# Mutating a nanobody against a Clostridiaceae DUF1292 protein

The target is a DUF1292 domain-containing protein from Clostridiaceae, or possibly one domain of it: MKDKIYSFRNENGDLLSYIVKEQLSVNSNDYIIMTPEKNKSKIEVYKYNYDEDNEALELVDDEKTIKMLKTISKVM

The starting binder is a 125-residue nanobody: QVQLQESGGGLVQPGGSLRLSCAASGFTIDNYVMGWFRQAPGKEREFVAASILILDITNYADSVKGRFTISTDNAKNTVYLQMNSLNSGDTAVYYCAAGEPSSPRRLRWSDLDYWGQGTQVTVSS

The two are predicted to dock like this:
């Protein structure tokens, strides 16, 4: 089976590619749990954010949120 | 050659429905932010709906939630906007737009890479 690959550019214009492992919706927040293709032992969590002017995927590094997601996730 | 081509606009009565289509060529839509925007005369362009297909994420402006539905047909490389319960406030030129996703930056609507020519939707009795 092929992995679902999500790619985006960072602030420097580098194309980064991630394997999408899990997507969770919790309290109206959307979280994407991904592992970098270049470092498959690392797990990163991104939050999908938007407002009237913008949308973004933002890295989650808050310990409280990470702890909460670990109680729900199948891959963390 | 990259193109977005909207279709499906027209004149409709209040309470009516329309479905807009946006056919994309020159790229595949699955990893992009695909969006619908509108501009009424004398007003700034405003966000209506957006989707990131590969992530199954959708968002709507509050003014259209429950009435409008964005969807995609990846095999046809096409994005749709189903508009129900239309009212006079929905009268505008509707634009399809596409942007390559970025992180950690916010994606400004004015910075989207590709825009269609627009299709007019007019709601009048």
């Amino acid at each position: 089976m092929k992995d679902k690959i999500y790619s985006f550019r960072n602030e420097n214009g580098d194309l980064l590619s991630y394997i999408v492992k899990e997507q969770l919706s919790v309290n109206s927040n959307d979280y994407i749990i991904m592992t970098p293709e270049k470092n498959k032992s690392k797990i990163e969590v991104y939050k999908y954010n938007y407002d009237e002017d913008n949308e973004a995927l933002e890295l989650v590094d808050d310990e409280k949120t990470i702890k909460m997601l670990k109680t729900i996730s199948k891959v963390m | 050659q990259v193109q977005l081509q909207e279709s499906g606009g027209g004149l409709v009565q209040p309470g009516g429905s329309l479905r807009l289509s946006c056919a994309a060529s020159g790229f595949t839509i699955d990893n992009y932010v695909m969006g619908w925007f509108r501009q009424a005369p004398g007003k700034e362009r405003e966000f209506v709906a957006a989707s990131i297909l590969i992530l199954d994420i959708t968002n709507y402006a509050d003014s259209v939630k429950g009435r409008f539905t964005i969807s995609t047909d990846n095999a046809k490389n096409t994005v749709y906007l189903q508009m129900n319960s239309l009212n006079s406030g929905d009268t505008a030129v509707y634009y399809c737009a596409a942007g390559e996703p970025s992180s950690p930056r916010r994606l400004r609507w004015s910075d989207l890479d590709y825009w269609g020519q627009g299709t007019q939707v007019t709601v009048s009795s």

The site consists mostly of strands. The nanobody's CDR2 covers a hydrophobic patch of target Tyr6, Ile32 and Tyr48, while CDR3 makes backbone hydrogen bonds with target Arg9 and Glu55 and follows the acidic stretch from target Glu52 to Glu58. Numbering is sequential along each chain and follows no antibody scheme. All structures and binding changes are computed predictions, not measurements.

## Design 1: N31I, I52L, P104D

With N31I, I52L and P104D, predicted affinity drops sharply. No reliable pose emerges, so explanations are tentative. Binder Ile31 cannot make asparagine's side-chain hydrogen bonds, probably losing the link to target Ser7, and binder Asp104 may repel target Glu11.

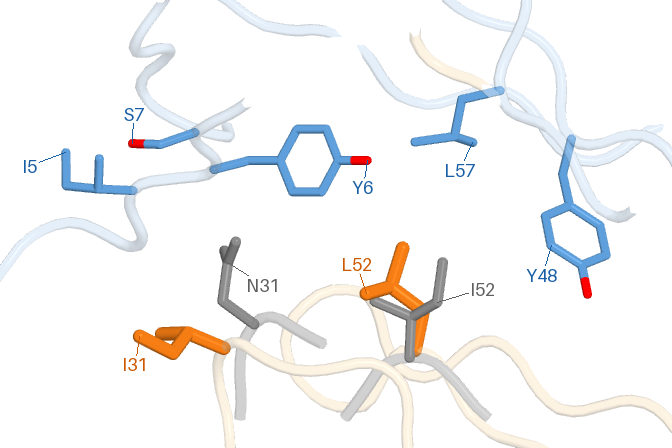
I52L and N31I near target Tyr6, Ser7 and Tyr48, with old side chains gray, new ones orange and target residues blue. Only one of the repeated predictions is pictured each time, with dashes for its possible hydrogen bonds; only those that persist from model to model count as bonds in the text.

## Design 2: L55T, N59Y, R108Y

L55T, N59Y and R108Y seem to hurt modelled binding badly, and the placement becomes uncertain. Binder Leu55 normally rests against target Tyr6 and Ile32, a patch that the smaller, more polar threonine may cover poorly.

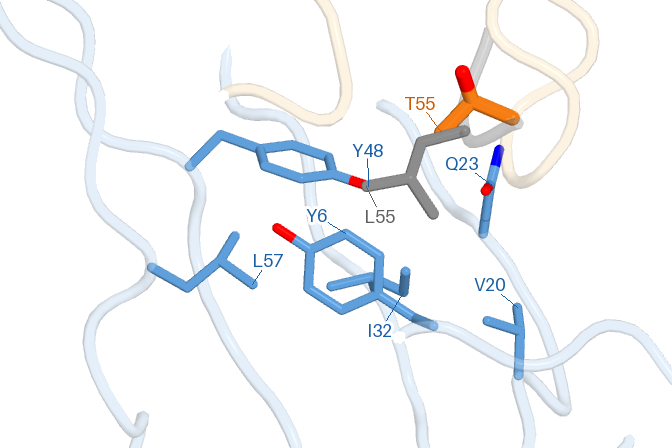
L55T beside target Tyr6, Gln23 and Ile32.

## Design 3: P101W, S102Y, R106Y

Built from the running best, the P101W, S102Y, R106Y variant is predicted to be a much weaker binder. Its pose is unresolved. Tryptophan may not fit where binder Pro101 meets target Tyr6 and Phe8, and tyrosine cannot reproduce binder Arg106's salt bridge to target Glu58.

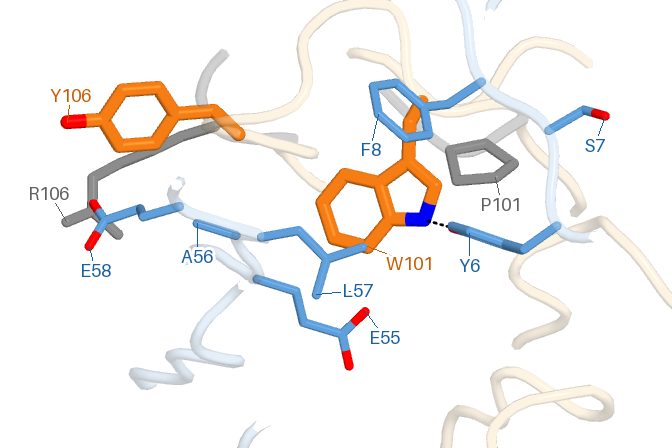
P101W and R106Y with target Tyr6, Phe8 and Glu58.

## Design 4: I57M, L107R

What I57M and L107R do is greatly boost predicted binding. Binder Met57 keeps isoleucine's contact with target Tyr48 and also reaches Asp30 and Ile32. Binder Arg107 retains the backbone hydrogen bond with target Glu55 and adds a salt bridge to it, a natural match for this acidic stretch.

Binder Ser102 and Ser103 gain hydrogen bonds too, although binder Asn31 loses its contacts and Glu100 its salt bridge. Either mutation could drive the gain, and both enter the new running best.

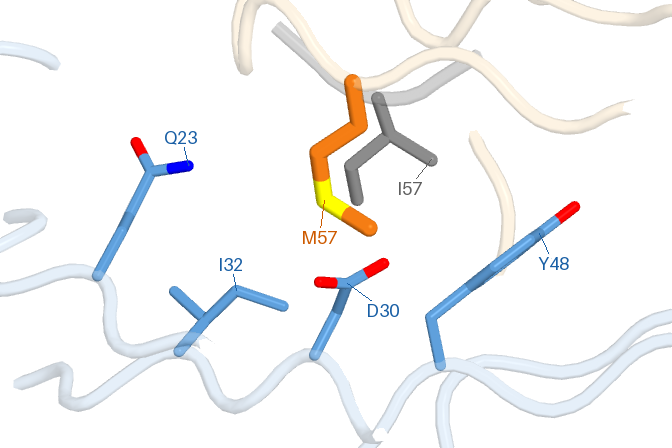
I57M beside target Asp30, Ile32 and Tyr48.

## Design 5: L55Y, N59W, R107F

Set against the running best, L55Y, N59W and R107F give far inferior computed binding. There is no dependable pose, but phenylalanine cannot keep the salt bridge to target Glu55, and the large CDR2 rings may crowd the target's tyrosines.

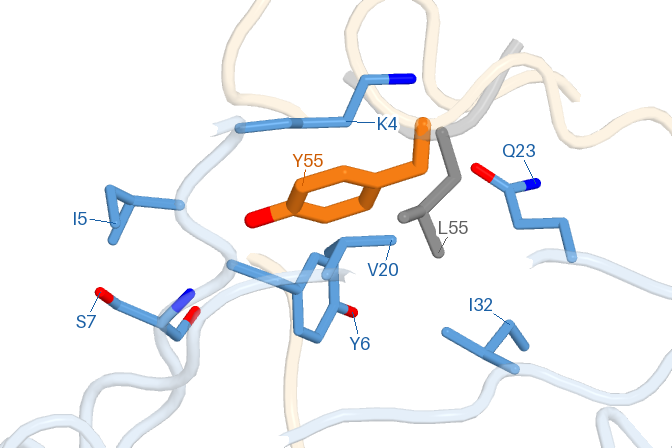
L55Y laid onto the earlier design's pose, near target Tyr6, Gln23 and Ile32.

## Design 6: I52D, N59M, R107Q

Expected affinity falls steeply with I52D, N59M and R107Q. The complex cannot be placed reliably. Binder Asp52 would put a charge against the ring of target Tyr48, while binder Gln107 lacks the charge that pairs with target Glu55.

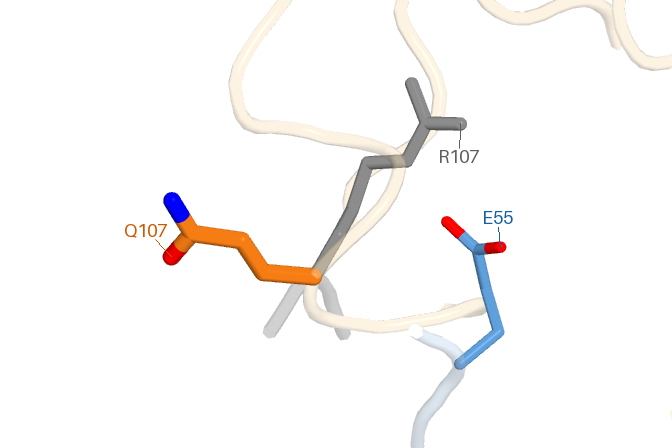
R107Q laid onto the earlier design's pose, beside target Glu55.

## Design 7: I54M, S102G, W109L

I54M, S102G and W109L appear to damage predicted binding severely. Binder Met54 lies against target Lys4 and Ile5, giving up the Tyr6 contact and the backbone hydrogen bond to Lys4. Binder Gly102 loses serine's bonds to target Tyr6 and Glu55, and binder Leu109 loses tryptophan's bond to the target Asp51 backbone. These losses may add up.

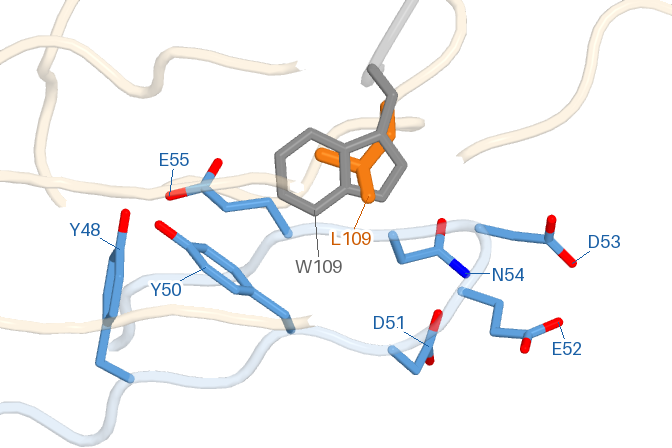
W109L beside target Asp51 through Glu55.

## Design 8: L55Q, N59Y, P104Y

L55Q, N59Y and P104Y make a far weaker binder in the prediction. No convincing pose is found. Polar glutamine plausibly suits target Tyr6 and Ile32 less well than leucine, and tyrosine may be too bulky where binder Pro104 touches target Phe8.

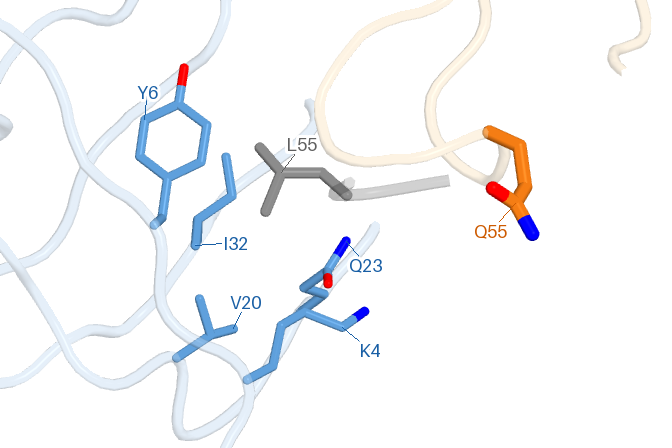
L55Q laid onto the earlier design's pose, near target Tyr6, Gln23 and Ile32.

## Design 9: S102R, S103I, R107F

The effect of S102R, S103I and R107F is to reduce modelled binding greatly. Binder Ile103 adds packing against target Tyr46 and Leu57, but both serines' hydrogen bonds disappear. Binder Phe107 keeps the backbone bond to target Glu55 without the salt bridge. The added hydrophobic contact apparently cannot make up for these losses.

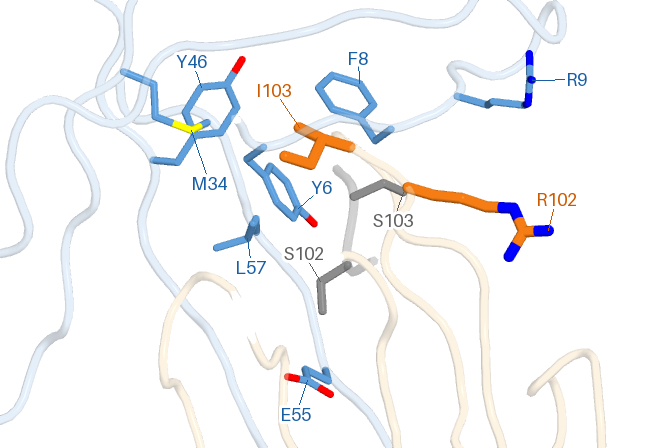
S103I and S102R among target Phe8, Arg9, Tyr46 and Leu57.

## Design 10: R105I, R107I

Compared with the running best, R105I and R107I give much poorer predicted binding. The pose is uncertain, but removing two positive charges beside an acidic surface is a likely cause, especially as binder Arg107 pairs with target Glu55.

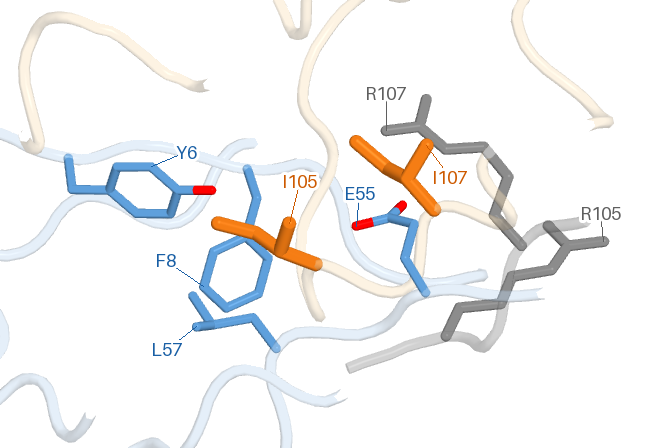
R105I and R107I laid onto the earlier design's pose, near target Phe8, Glu55 and Leu57.

## Design 11: M57I, S102R, P104G

Predicted affinity increases with M57I, S102R and P104G. Binder Gly104 takes over from Ser103 the backbone hydrogen bond with target Leu57, perhaps helped by glycine's flexibility, and binder Asn31 regains target Tyr6 and Ser7.

Yet binder Arg102 only grazes the target, and binder Ile57 gives up target Asp30 and Ile32, so the contacts explain the gain only partly. Methionine at 57 is evidently dispensable here. All three mutations carry forward.

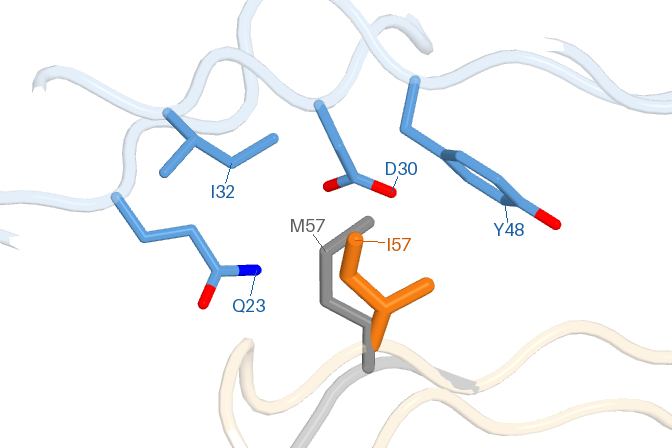
M57I beside target Asp30, Ile32 and Tyr48.

## Design 12: N59Y, P101Y, W109K

N59Y, P101Y and W109K look very harmful to computed binding. Binder Tyr59 adds contact with target Tyr48, but binder Tyr101 loses proline's packing against target Tyr6 and Ser7. Binder Lys109 keeps tryptophan's hydrogen bonds while losing contact with target Glu55. Poorer fit may outweigh its complementary charge.

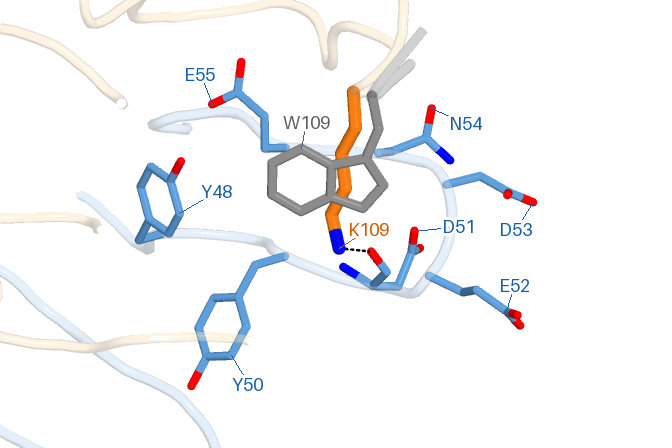
W109K beside target Asp51 through Glu55.

## Design 13: I52P, I54K, W109Y

Adding I52P, I54K and W109Y yields a stronger predicted binder. Binder Lys54 still lies against target Lys4 and Tyr6, and now hydrogen-bonds to Lys4 and the Ile5 backbone, consistent with a long aliphatic chain ending in a polar tip. Binder Pro52 keeps target Tyr48 but leaves Tyr6.

Binder Tyr109 loses the bond to target Asp51 yet preserves the packing along Asp53 to Glu55. The binder's framework Phe47 shifts from target Tyr50 to Glu52 and Asp53. This combination becomes the running best.

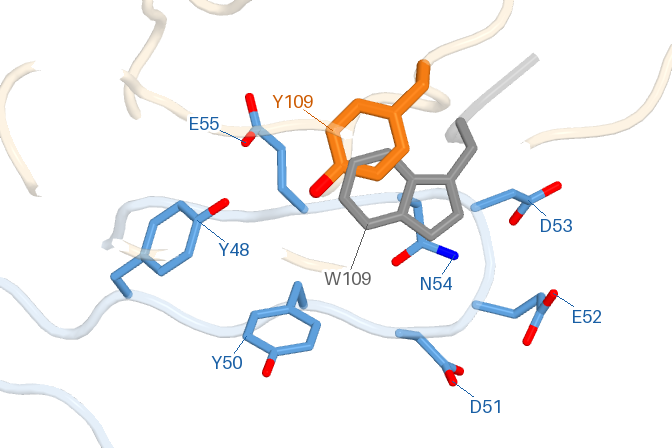
W109Y beside target Asp53, Asn54 and Glu55.

## Design 14: N59L, G104P, R107W

Together, N59L, G104P and R107W cut predicted binding drastically. Binder Leu59 gains contact with target Asp51, but binder Trp107 loses both the salt bridge and the backbone bond to target Glu55. Binder Pro104, lacking an amide hydrogen, drops the bond to target Leu57, and binder Arg105 releases target Glu11.

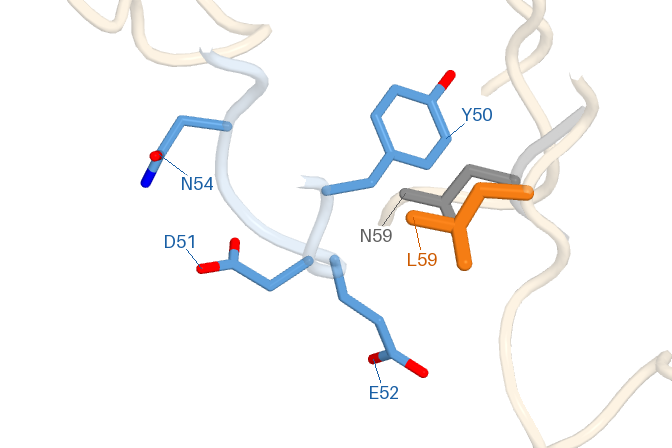
N59L near target Tyr50 and Asp51.

## Design 15: P52Y, T58W

Against the running best, modelled binding with P52Y and T58W is inferior. Binder Tyr52 keeps target Tyr48 and adds Glu55, while binder Trp58, like threonine, hardly reaches target Tyr50. Binder Arg106 loses a hydrogen bond to target Asn54, but other contacts are gained and no clear explanation emerges.

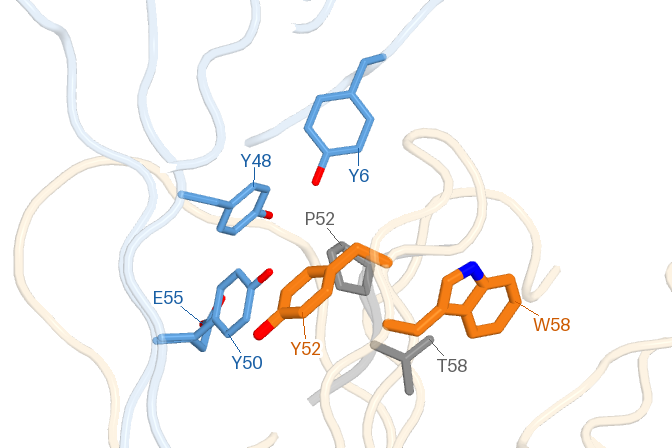
P52Y and T58W with target Tyr48, Tyr50 and Glu55.

## Design 16: L55I, R102H, G104P

Predicted affinity is roughly maintained with L55I, R102H and G104P, and the running best stays. Binder Ile55 preserves leucine's contacts and adds target Tyr48, while binder His102 leans on target Arg9. Binder Pro104 again loses the bond to target Leu57, and binder Ser103 forms one instead. Proline is tolerated here, which suggests that design 14 suffers mainly from its other mutations.

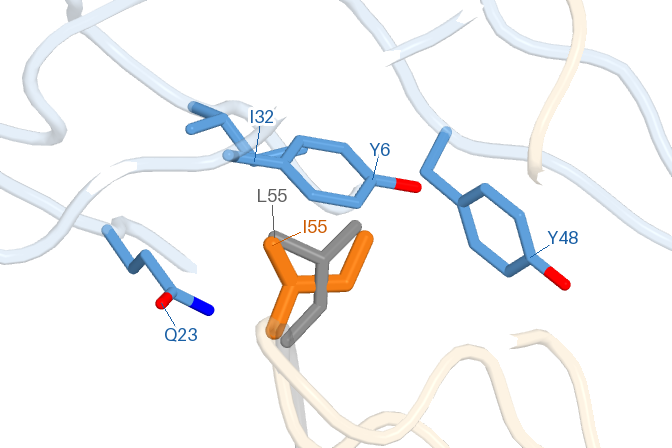
L55I among target Tyr6, Ile32 and Tyr48.

## Design 17: P52K, R102H, S103V

P52K, R102H and S103V seem to hurt predicted binding. Binder Lys52 gains a salt bridge to target Glu55, binder His102 touches target Arg9, and binder Val103 adds target Asn10 and Tyr46. However, binder Arg105 loses its bonds to target Glu11, and binder Ile57 leaves target Tyr48, which may outweigh those gains.

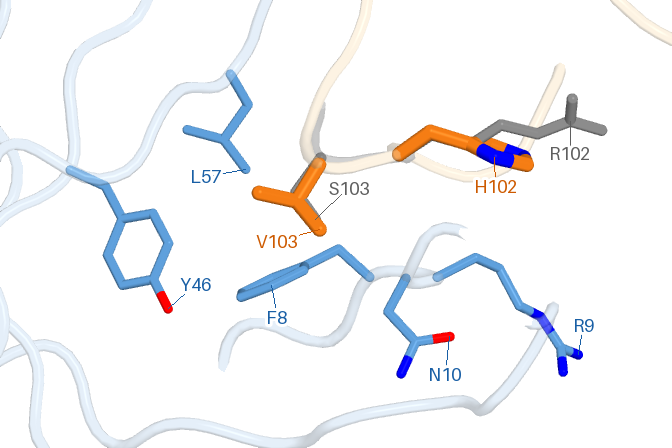
S103V and R102H near target Phe8, Arg9, Asn10 and Tyr46.

## The overall best design

Design 13 is the best, with predicted binding far above the start. It carries I52P, I54K, S102R, P104G, L107R and W109Y.

Its sequence is: QVQLQESGGGLVQPGGSLRLSCAASGFTIDNYVMGWFRQAPGKEREFVAASPLKLDITNYADSVKGRFTISTDNAKNTVYLQMNSLNSGDTAVYYCAAGEPRSGRRRRYSDLDYWGQGTQVTVSS

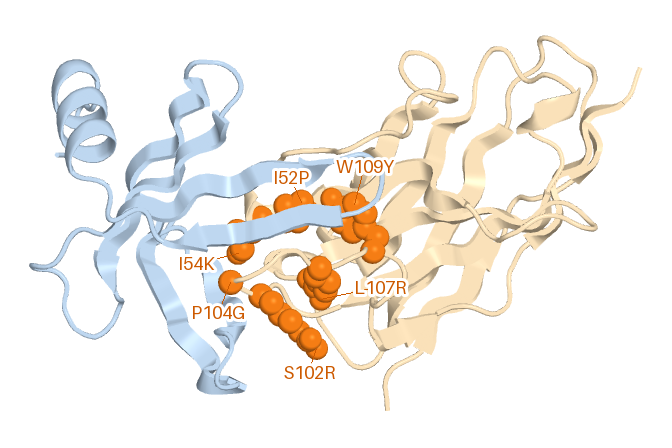
The final complex, with the target pale blue, the binder pale orange and side chains that differ from the start as orange spheres.

## What this target wants

No mutation is tested alone, so these preferences are inferences. The predictions favor a CDR3 that pairs its backbone with the target's: binder Pro101 and Ser103 with target Arg9, binder Gly104 with target Leu57, and binder Arg107 with target Glu55. They also favor positive charge at binder 107 and 105, opposite target Glu55 and Glu11, and an aromatic ring at binder 109 along target Asp53 to Glu55.

In CDR2, they favor leucine or isoleucine at 55 against target Tyr6 and Ile32, nonpolar residues of modest size at 52 and 57 against target Tyr48, and a side chain at 54 that both packs and hydrogen-bonds, as lysine does.

The predictions argue against replacing binder Arg107 or Asn59, since every design that does so fares far worse. They also disfavor aromatic rings at binder 101, polar side chains at 55 and branched hydrophobic ones at 103, even where these add contacts.